Reading an antibody interface on a thioredoxin-like protein

The target is a thioredoxin-like domain-containing protein from Paracoccus thiocyanatus, or possibly one domain of it. The site combines a helical surface, bearing both hydrophobic and charged side chains, with neighboring loops and the amino-terminal segment.

Target sequence: MYKFCRQSFRLKQLSGPWFAALLVLLAGSWGAAAAELRLLMFEQPGCIYCARWDAEIAPQYPLTDEGKAAPLRRLQFRDPVPPELELDRPVTFTPTFVLLDGNVEAGRLEGYPGEDFFWPLLARLIAGTETAH

Starting antibody Fv: VH: EVQLVQSGAEVKKPGESLKISCKGSGYTSKHYIVSWVRQMPGKGLEWMGFIHIEFSTTNYAPSFQGQVTISADKSISTAYLQWSSLKASDTAMYYCAREGNYYNEISLDSWGQGTLVTVSS VL: DIQMTQSPSSLSASVGDRVTITCRASQSIGDYLAWYQQKPGKAPKLLIYAASKLQSGVPSRFSGSGSGTDFTLTISSLQPEDFATYYCQQSFNNPLTFGQGTKVEIK

Backbone model:
Amino acid sequence: MYKFCRQSFRLKQLSGPWFAALLVLLAGSWGAAAAELRLLMFEQPGCIYCARWDAEIAPQYPLTDEGKAAPLRRLQFRDPVPPELELDRPVTFTPTFVLLDGNVEAGRLEGYPGEDFFWPLLARLIAGTETAH
Amino acid sequence: EVQLVQSGAEVKKPGESLKISCKGSGYTSKHYIVSWVRQMPGKGLEWMGFIHIEFSTTNYAPSFQGQVTISADKSISTAYLQWSSLKASDTAMYYCAREGNYYNEISLDSWGQGTLVTVSS
Amino acid sequence: DIQMTQSPSSLSASVGDRVTITCRASQSIGDYLAWYQQKPGKAPKLLIYAASKLQSGVPSRFSGSGSGTDFTLTISSLQPEDFATYYCQQSFNNPLTFGQGTKVEIK
């Protein structure tokens, strides 16, 4: 059991993980080079859970397979969302992580669930982009 | 079992430097966060900031930013609190405390015994 | 900064009494609240986390309630070892902040 930021935390569940595993095996190397993934992190001053993510995850993120696949881009919560981005819905709390496939939201994690849950949840989101192809 | 053992009491003069320590012992996760908490004589508790022991990444309460330095030596599981130039107003008890290892929990579930710092001329 | 205001600042009670301490946050903090006990010359000890969850090893006479801005620590039957100062602490925003404390004294 884990605690999340109370700013209306909602985990967006990826459906069909066993389909994603099957498609990855069949598709081989199709999606890896074509997927221009990026992880957006919406943050703001005074967000202690953003600070916790920065302390626990950020130092290792660019060194991981997930971080290399989806390089981090930080956005301030109060700044206008860049108009080229196609988000499924507004960002309403921090931290919010949005996985982009190109400029289009492929999924999100609303809140920081701690180190033990962050990595498998991110990996699920990334795997979901492979099934879209 | 995690224990936090702090360095001994200090008596200093204004303008002197000081570095106090907080050593974790027992078998703990290598990925843990230590906070420093000040308690001025007869007063309540003030959170100063934290450090992640493994990565030496820090976050300071705004009122303590630039006033103290929090650092760590992961090889000996030790966090430090440091002043470059002490003031009489730095006279206080200083505690280190570990954040709980429960998902996204920001509660201080283990505390060191405290280090009394006295700054007087 | 989120200000945490405790009430009362002190109280006198007898062994066996029901004791209630309140904590008010200057803005909504959900259930991101902890309670600590501190005896003279000792480090604080965590009692309650997430507003209502009892820390391991803490007697069941301690309970916490509330969410949003108003929180309560209750000691159902005060014991001799419970005479101490109690602090609430919010973990919703940086910086973490404590209430000013409530001293519980023997009557």

Every structure and binding outcome here comes from computation, and nothing has been measured. Heavy- and light-chain residues carry the prefixes H: and L:, target residues have none, and numbering runs sequentially along each chain. Each candidate is built from and compared with the parent sequence, the best design so far.

1. H:T57, in CDR-H2, touches A55 and hydrogen-bonds to its backbone, while H:E99, in CDR-H3, forms a salt bridge with R52. What does H:T57D/H:E99G do? Prediction: The pair is computed to be highly unfavorable, and no reliable complex emerges. Glycine cannot keep the salt bridge, and aspartate brings negative charge near D54, but either could be responsible.

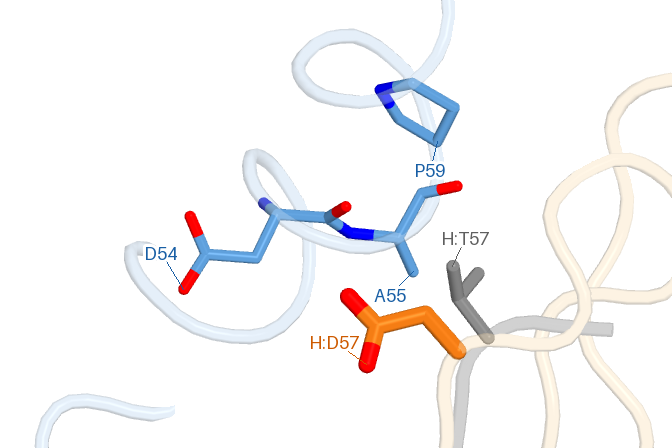
H:T57D, laid onto the parent's pose near D54, A55 and P59, with the old side chain gray, the new one orange and target residues blue. These views use one predicted model apiece and draw its polar contacts as dashes; only those that persist from model to model count as bonds in the text.

2. Can H:T57S, which keeps the hydroxyl and drops a methyl group, serve against A55? Prediction: It is predicted to be very damaging, leaving the binding mode uncertain. A hydroxyl alone seems insufficient. Threonine's methyl may both cover A55 and help orient the hydrogen bond.

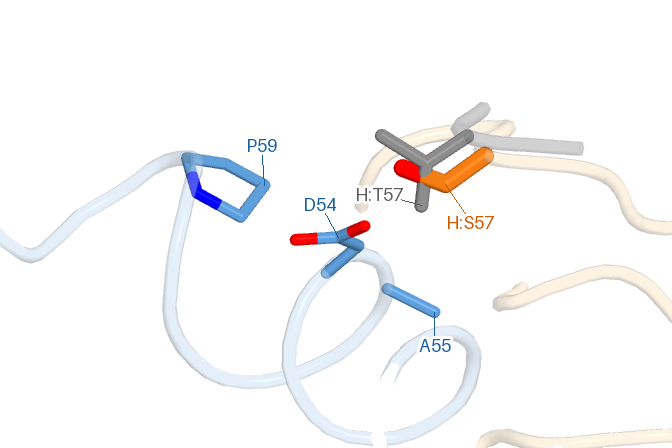
H:T57S beside D54, A55 and P59.

3. What if H:T57Y offers A55 a hydroxyl on an aromatic ring? Prediction: This substitution is computed to be strongly unfavorable, with no dependable placement of the antibody. Tyrosine probably holds its hydroxyl too far out, suggesting that this spot needs threonine's particular shape.

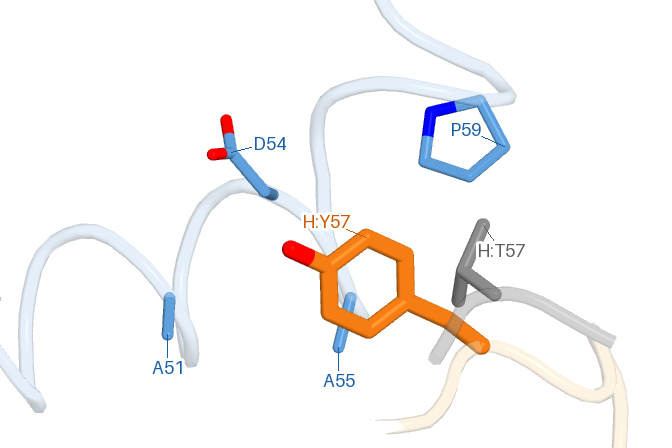
H:T57Y with A51, D54, A55 and P59.

4. H:I106, in CDR-H3, nestles among I48, Y49 and R52. How does H:I106V, shorter by one carbon, fare? Prediction: The shortening is predicted to be severely harmful, and the model settles on no clear pose. Isoleucine's extra reach may be needed to fill this largely hydrophobic space.

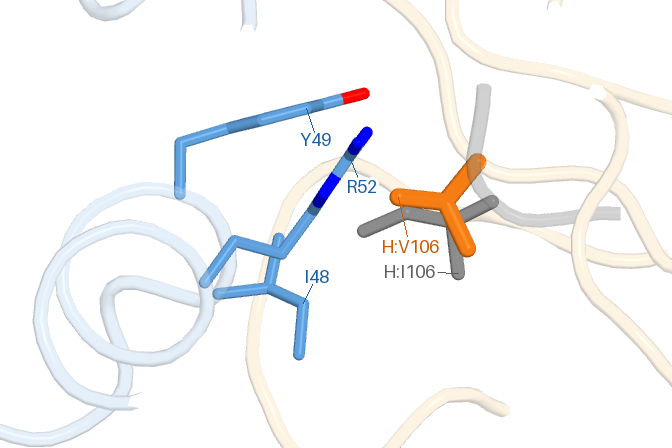
H:I106V among I48, Y49 and R52.

5. H:H52 touches A55 and E56, H:Y103 touches Y2 and F117, and H:E105 hydrogen-bonds to R52 through backbone. What follows from H:H52I/H:Y103W/H:E105Q? Prediction: Together they are computed to be highly unfavorable. The candidate removes a polar ring, enlarges an aromatic and neutralizes a charge, and without a trustworthy structure these effects cannot be separated.

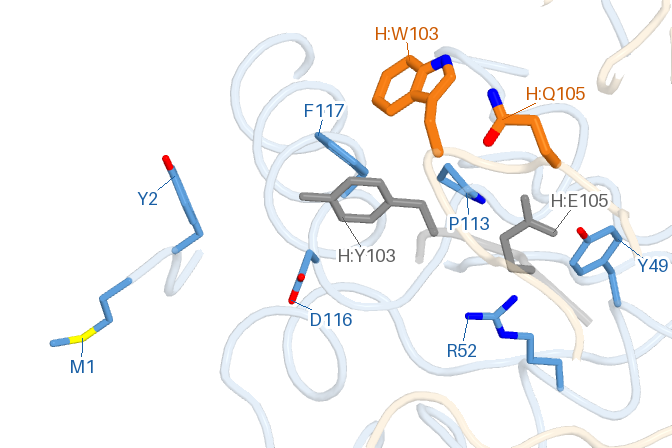
H:Y103W and H:E105Q near Y2, Y49, R52, P113 and F117.

6. Does H:I106T, which retains isoleucine's branching, suit the space beside I48, Y49 and R52? Prediction: Threonine is predicted to be very damaging, and the docking is unresolved. Like valine it is shorter than isoleucine, so lost hydrophobic volume could explain both results.

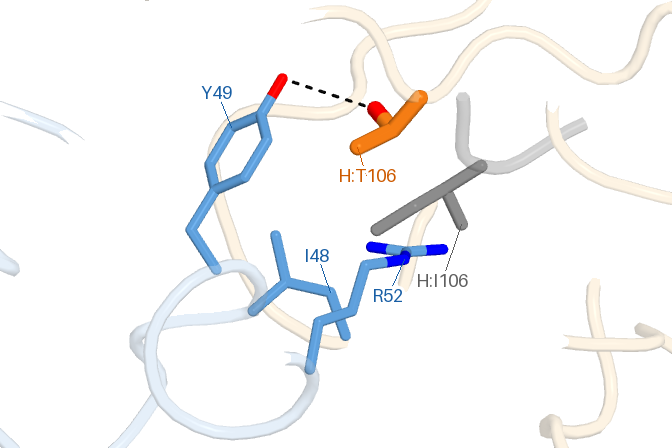
H:I106T beside I48, Y49 and R52.

7. H:F55 rests on P59, H:Y103 lies against Y2 and F117, and L:S91 makes a hydrogen bond to Y49 involving backbone. What about H:F55W/H:Y103K/L:S91D? Prediction: The combination is computed to be strongly unfavorable and yields no convincing complex. A bulkier ring or either new charge might disturb the fit, but no single cause is isolated.

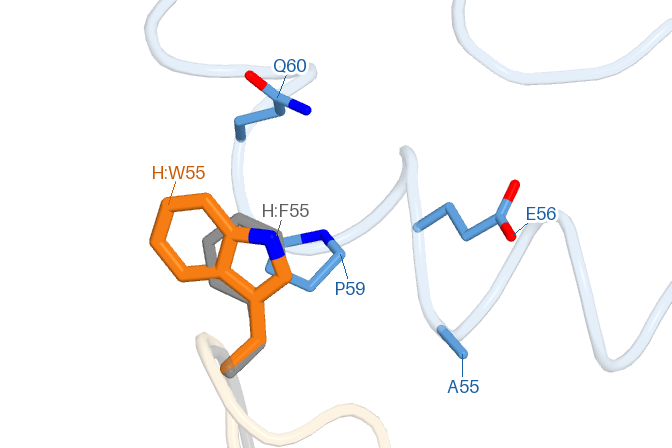
H:F55W with A55, E56, P59 and Q60.

8. L:G30 has no consistent target contact, L:F92 only grazes I48 and Y49, and H:T57 holds A55. How does H:T57N/L:G30W/L:F92L compare? Prediction: This candidate is predicted to be severely harmful, its pose undetermined. Given the earlier results, losing H:T57 could suffice, so we learn little about the light-chain substitutions.

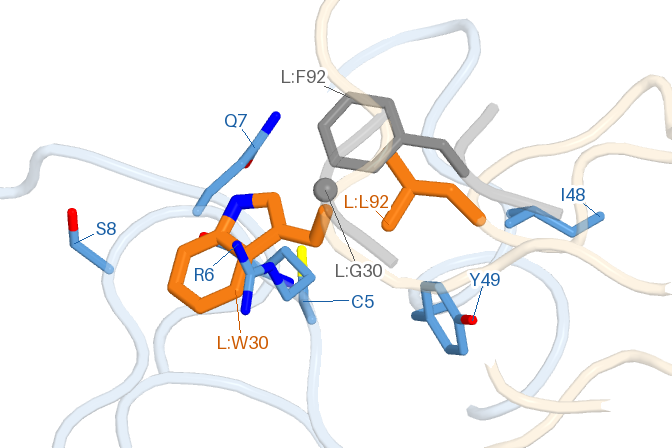
L:G30W and L:F92L, laid onto the parent's pose near C5, R6, Q7, S8, I48 and Y49.

9. H:F50 covers A51 and A55. L:N94 touches G46 and I48, with a main-chain hydrogen bond to G46. What is the effect of H:F50Y/L:N94D? Prediction: The pair is computed to be highly unfavorable, and no arrangement is credible. Placing a hydroxyl or a carboxylate against this nonpolar surface may cost hydration without supplying a partner.

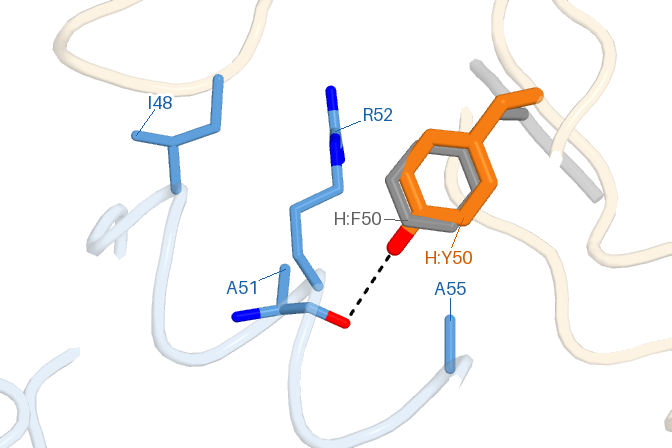
H:F50Y facing I48, A51, R52 and A55.

10. H:H52 meets A55 and E56, whereas L:G30 has no regular partner. What happens with H:H52I/L:G30W? Prediction: The two are predicted to be very damaging, again without a reliable pose. Histidine may suit acidic E56 better than isoleucine, or the light-chain loop may need glycine's flexibility. Neither substitution is tested alone.

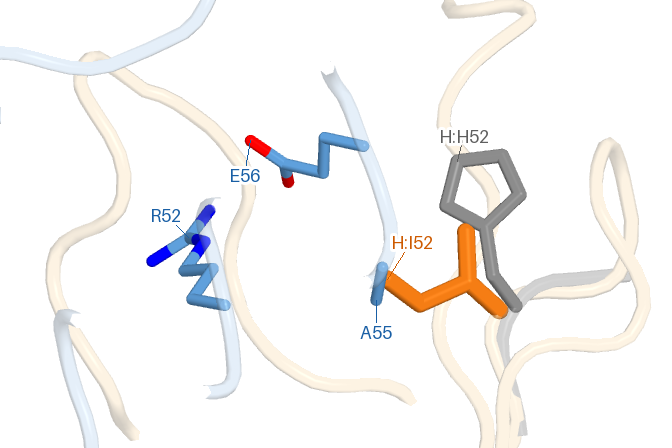
H:H52I, laid onto the parent's pose beside R52, A55 and E56.

11. H:I33, in CDR-H1, touches only E56. What does an aromatic ring do here, in H:I33F? Prediction: The substitution is computed to be favorable, and the candidate becomes the parent sequence. Phenylalanine spans R52, A55 and E56, while H:F50 trades its contact with A55 for I48. The broad ring probably covers the alanine and the aliphatic stems of its charged neighbors more fully.

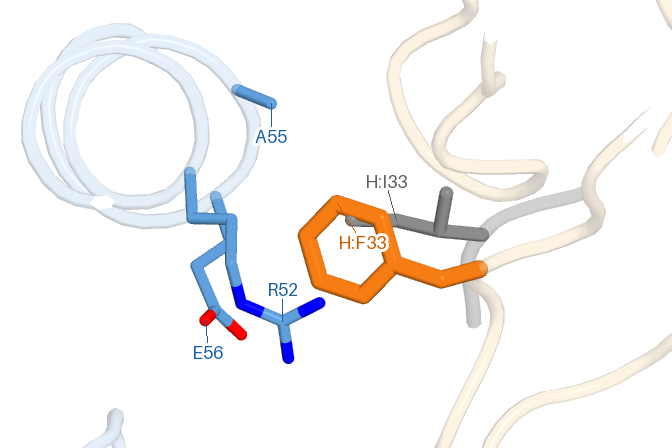
H:I33F against R52, A55 and E56.

12. In this parent, H:H31 and H:Y103 have no lasting contacts, while H:N104 hydrogen-bonds to R52 and touches P113. What comes of H:H31R/H:Y103D/H:N104F? Prediction: The set is predicted to be advantageous, and all three are carried forward. H:R31 hydrogen-bonds to Q60 and forms a salt bridge with E115. H:F104 meets F9, R10, P113 and F117, H:D103 just brushes R10, and H:I106 gains a backbone hydrogen bond with Y49. Charge pairing and hydrophobic burial may both contribute, but their shares are unknown.

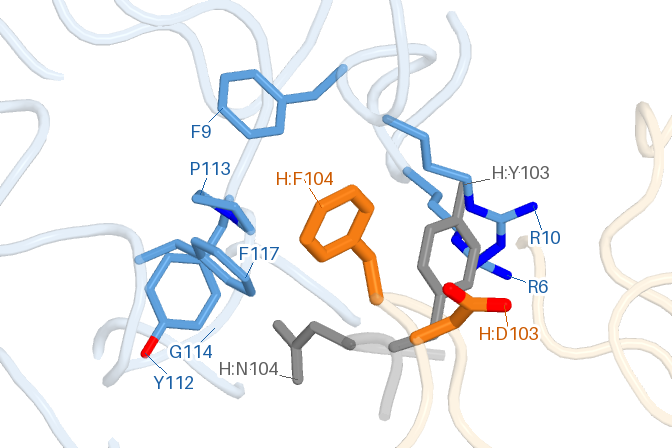
H:N104F and H:Y103D, with the earlier binder superimposed on the new pose, near R6, F9, R10, P113 and F117.

13. L:S28, in CDR-L1, makes no sustained contact with the target. Does L:S28Y change anything? Prediction: It is predicted to be harmless, but brings no gain, so the parent stays. Tyrosine finds no stable partner either, suggesting that this position lies outside the working interface.

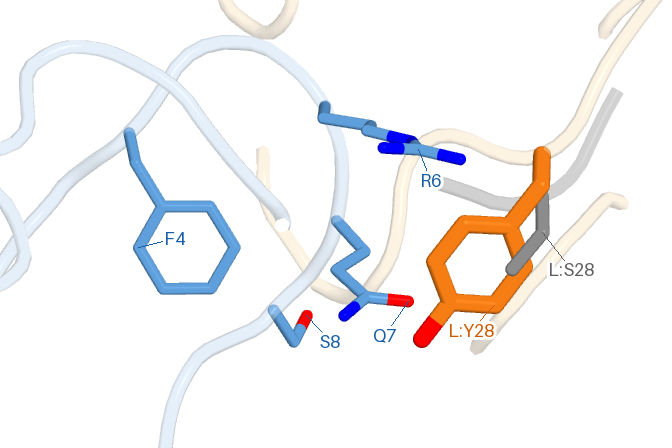
L:S28Y with F4, R6, Q7 and S8.

14. L:N94, in CDR-L3, touches G46 and I48 and shares a main-chain hydrogen bond with G46. How does the hydrophobic L:N94V fare? Prediction: Valine is computed to be unfavorable and is not kept. It preserves those contacts and adds A51, but the pose shifts. H:F104 gains contact with Y49 and L:N93 with G46, while H:R31 loses its salt bridge to E115 and H:F50 loses I48 and R52. The distant losses apparently outweigh the gains.

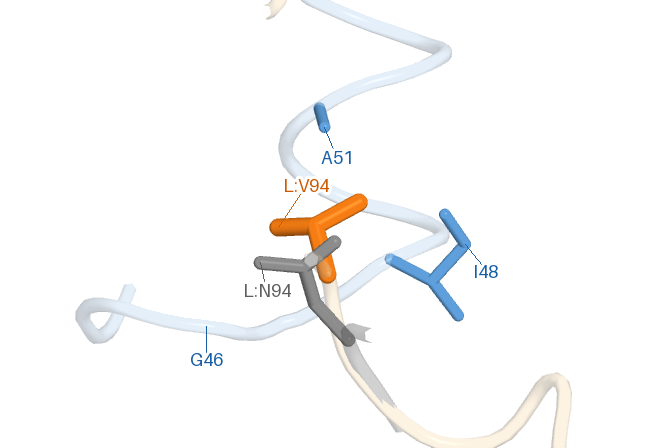
L:N94V beside G46, I48 and A51.

15. L:Y32 leans on Y49, and L:N93 only skims C5, G46, C47 and I48. What does L:Y32D/L:N93W bring? Prediction: The pair is predicted to be helpful and enters the parent sequence. L:D32 forms a salt bridge with K3 and a hydrogen bond with Y49, and L:W93 spreads over C5, Q44, G46 and C47. H:E105 and L:D31 also pair with K3, and H:F104 reaches G114, although H:F50 loses A51 and R52, and H:N59 loses A51. Acidic groups around the lysine and a broad ring over the loop are both plausible reasons.

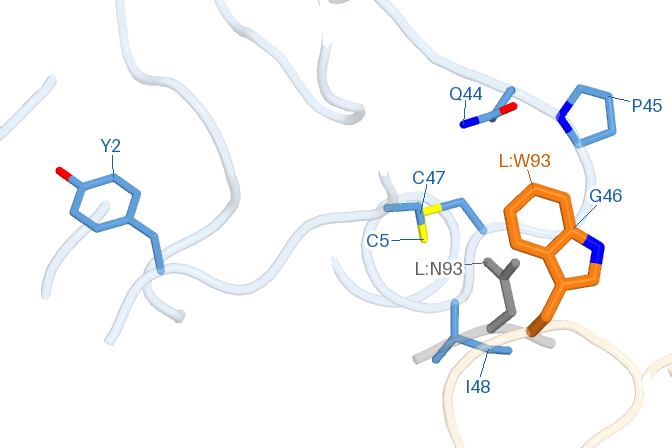
L:N93W near C5, Q44, P45, G46, C47 and I48.

16. L:F92 now touches C5 and makes a main-chain hydrogen bond with I48. What if it shrinks, in L:F92V? Prediction: The smaller residue is computed to be favorable and is carried forward. Valine keeps both interactions, H:F50 recovers A51 and R52, and L:N94 regains I48. Less bulk here may let the rest of the antibody seat more closely.

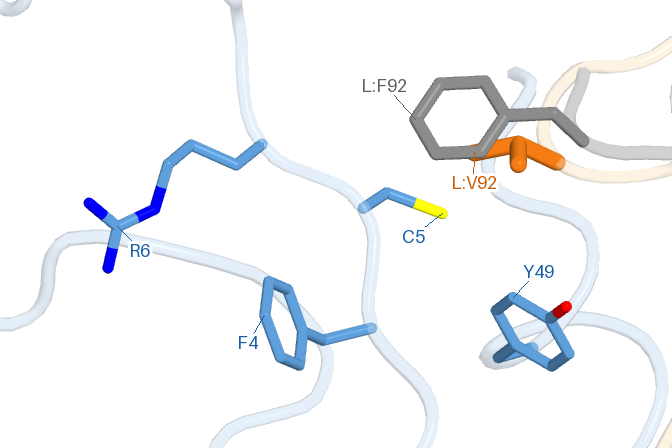
L:F92V with F4, C5, R6 and Y49.

17. H:F104 lies against P113, G114 and F117. What happens when H:F104A removes the ring? Prediction: The substitution is predicted to be tolerated, with no real change, and the parent is retained. Alanine touches K3 instead, and L:D32 adds nonpolar contact with Y49. These may compensate, or the ring may contribute less than its contacts suggest.

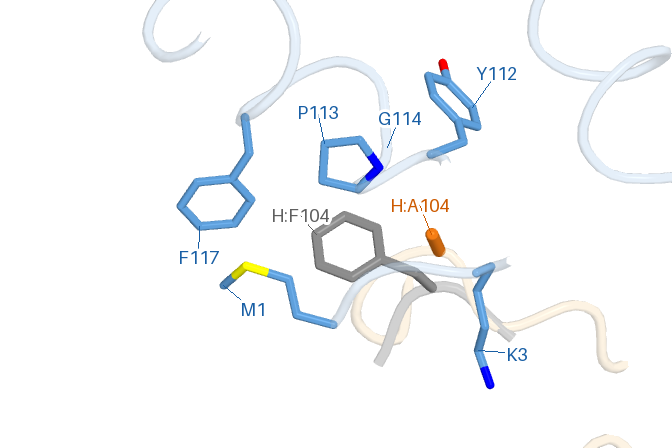
H:F104A near M1, K3, P113, G114 and F117.

The best design overall is candidate 16, which carries H:H31R/H:I33F/H:Y103D/H:N104F and L:Y32D/L:F92V/L:N93W. It is computed to be far more favorable than the start, and its interface is predicted with confidence.

Final sequence: VH: EVQLVQSGAEVKKPGESLKISCKGSGYTSKRYFVSWVRQMPGKGLEWMGFIHIEFSTTNYAPSFQGQVTISADKSISTAYLQWSSLKASDTAMYYCAREGNYDFEISLDSWGQGTLVTVSS VL: DIQMTQSPSSLSASVGDRVTITCRASQSIGDDLAWYQQKPGKAPKLLIYAASKLQSGVPSRFSGSGSGTDFTLTISSLQPEDFATYYCQQSVWNPLTFGQGTKVEIK

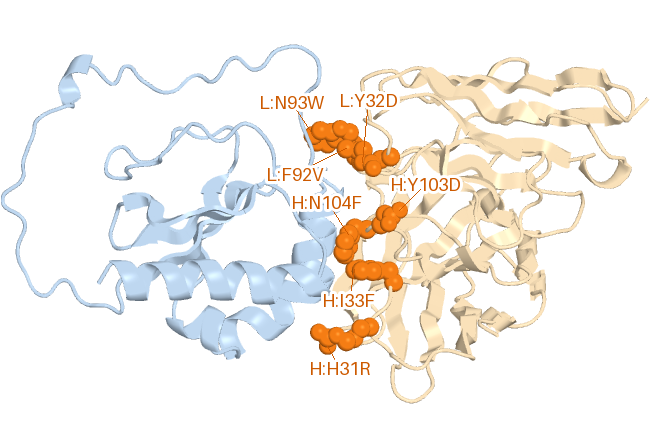
The whole final complex, with the target pale blue, the binder pale orange and side chains that differ from the start as orange spheres.

What, then, does this target want? On the helical surface, the predictions favor an aromatic ring at H:33 across R52, A55 and E56, threonine at H:57 against A55, and isoleucine at H:106 beside Y49 and R52. Single substitutions support each of these. H:F50, H:H52 and H:F55 complete that surface, although they are only ever changed alongside other residues.

Around it, the predictions favor complementary charges: H:R31 for E115, H:E99 for R52, and H:E105 and L:D32 for K3. The loop around G46 is well served by a compact hydrophobic residue at L:92, tryptophan at L:93 and asparagine at L:94, with the backbone at L:92 and L:94 bonding to I48 and G46. Evidence for the charges and the tryptophan comes from modelled contacts and grouped substitutions, so it is less direct.

H:104 can do without its ring, and added bulk at L:28 buys nothing. The predictions argue against replacing H:T57, shortening H:I106, or accepting a local contact, as with L:N94V, that comes with a shifted pose and lost interactions elsewhere.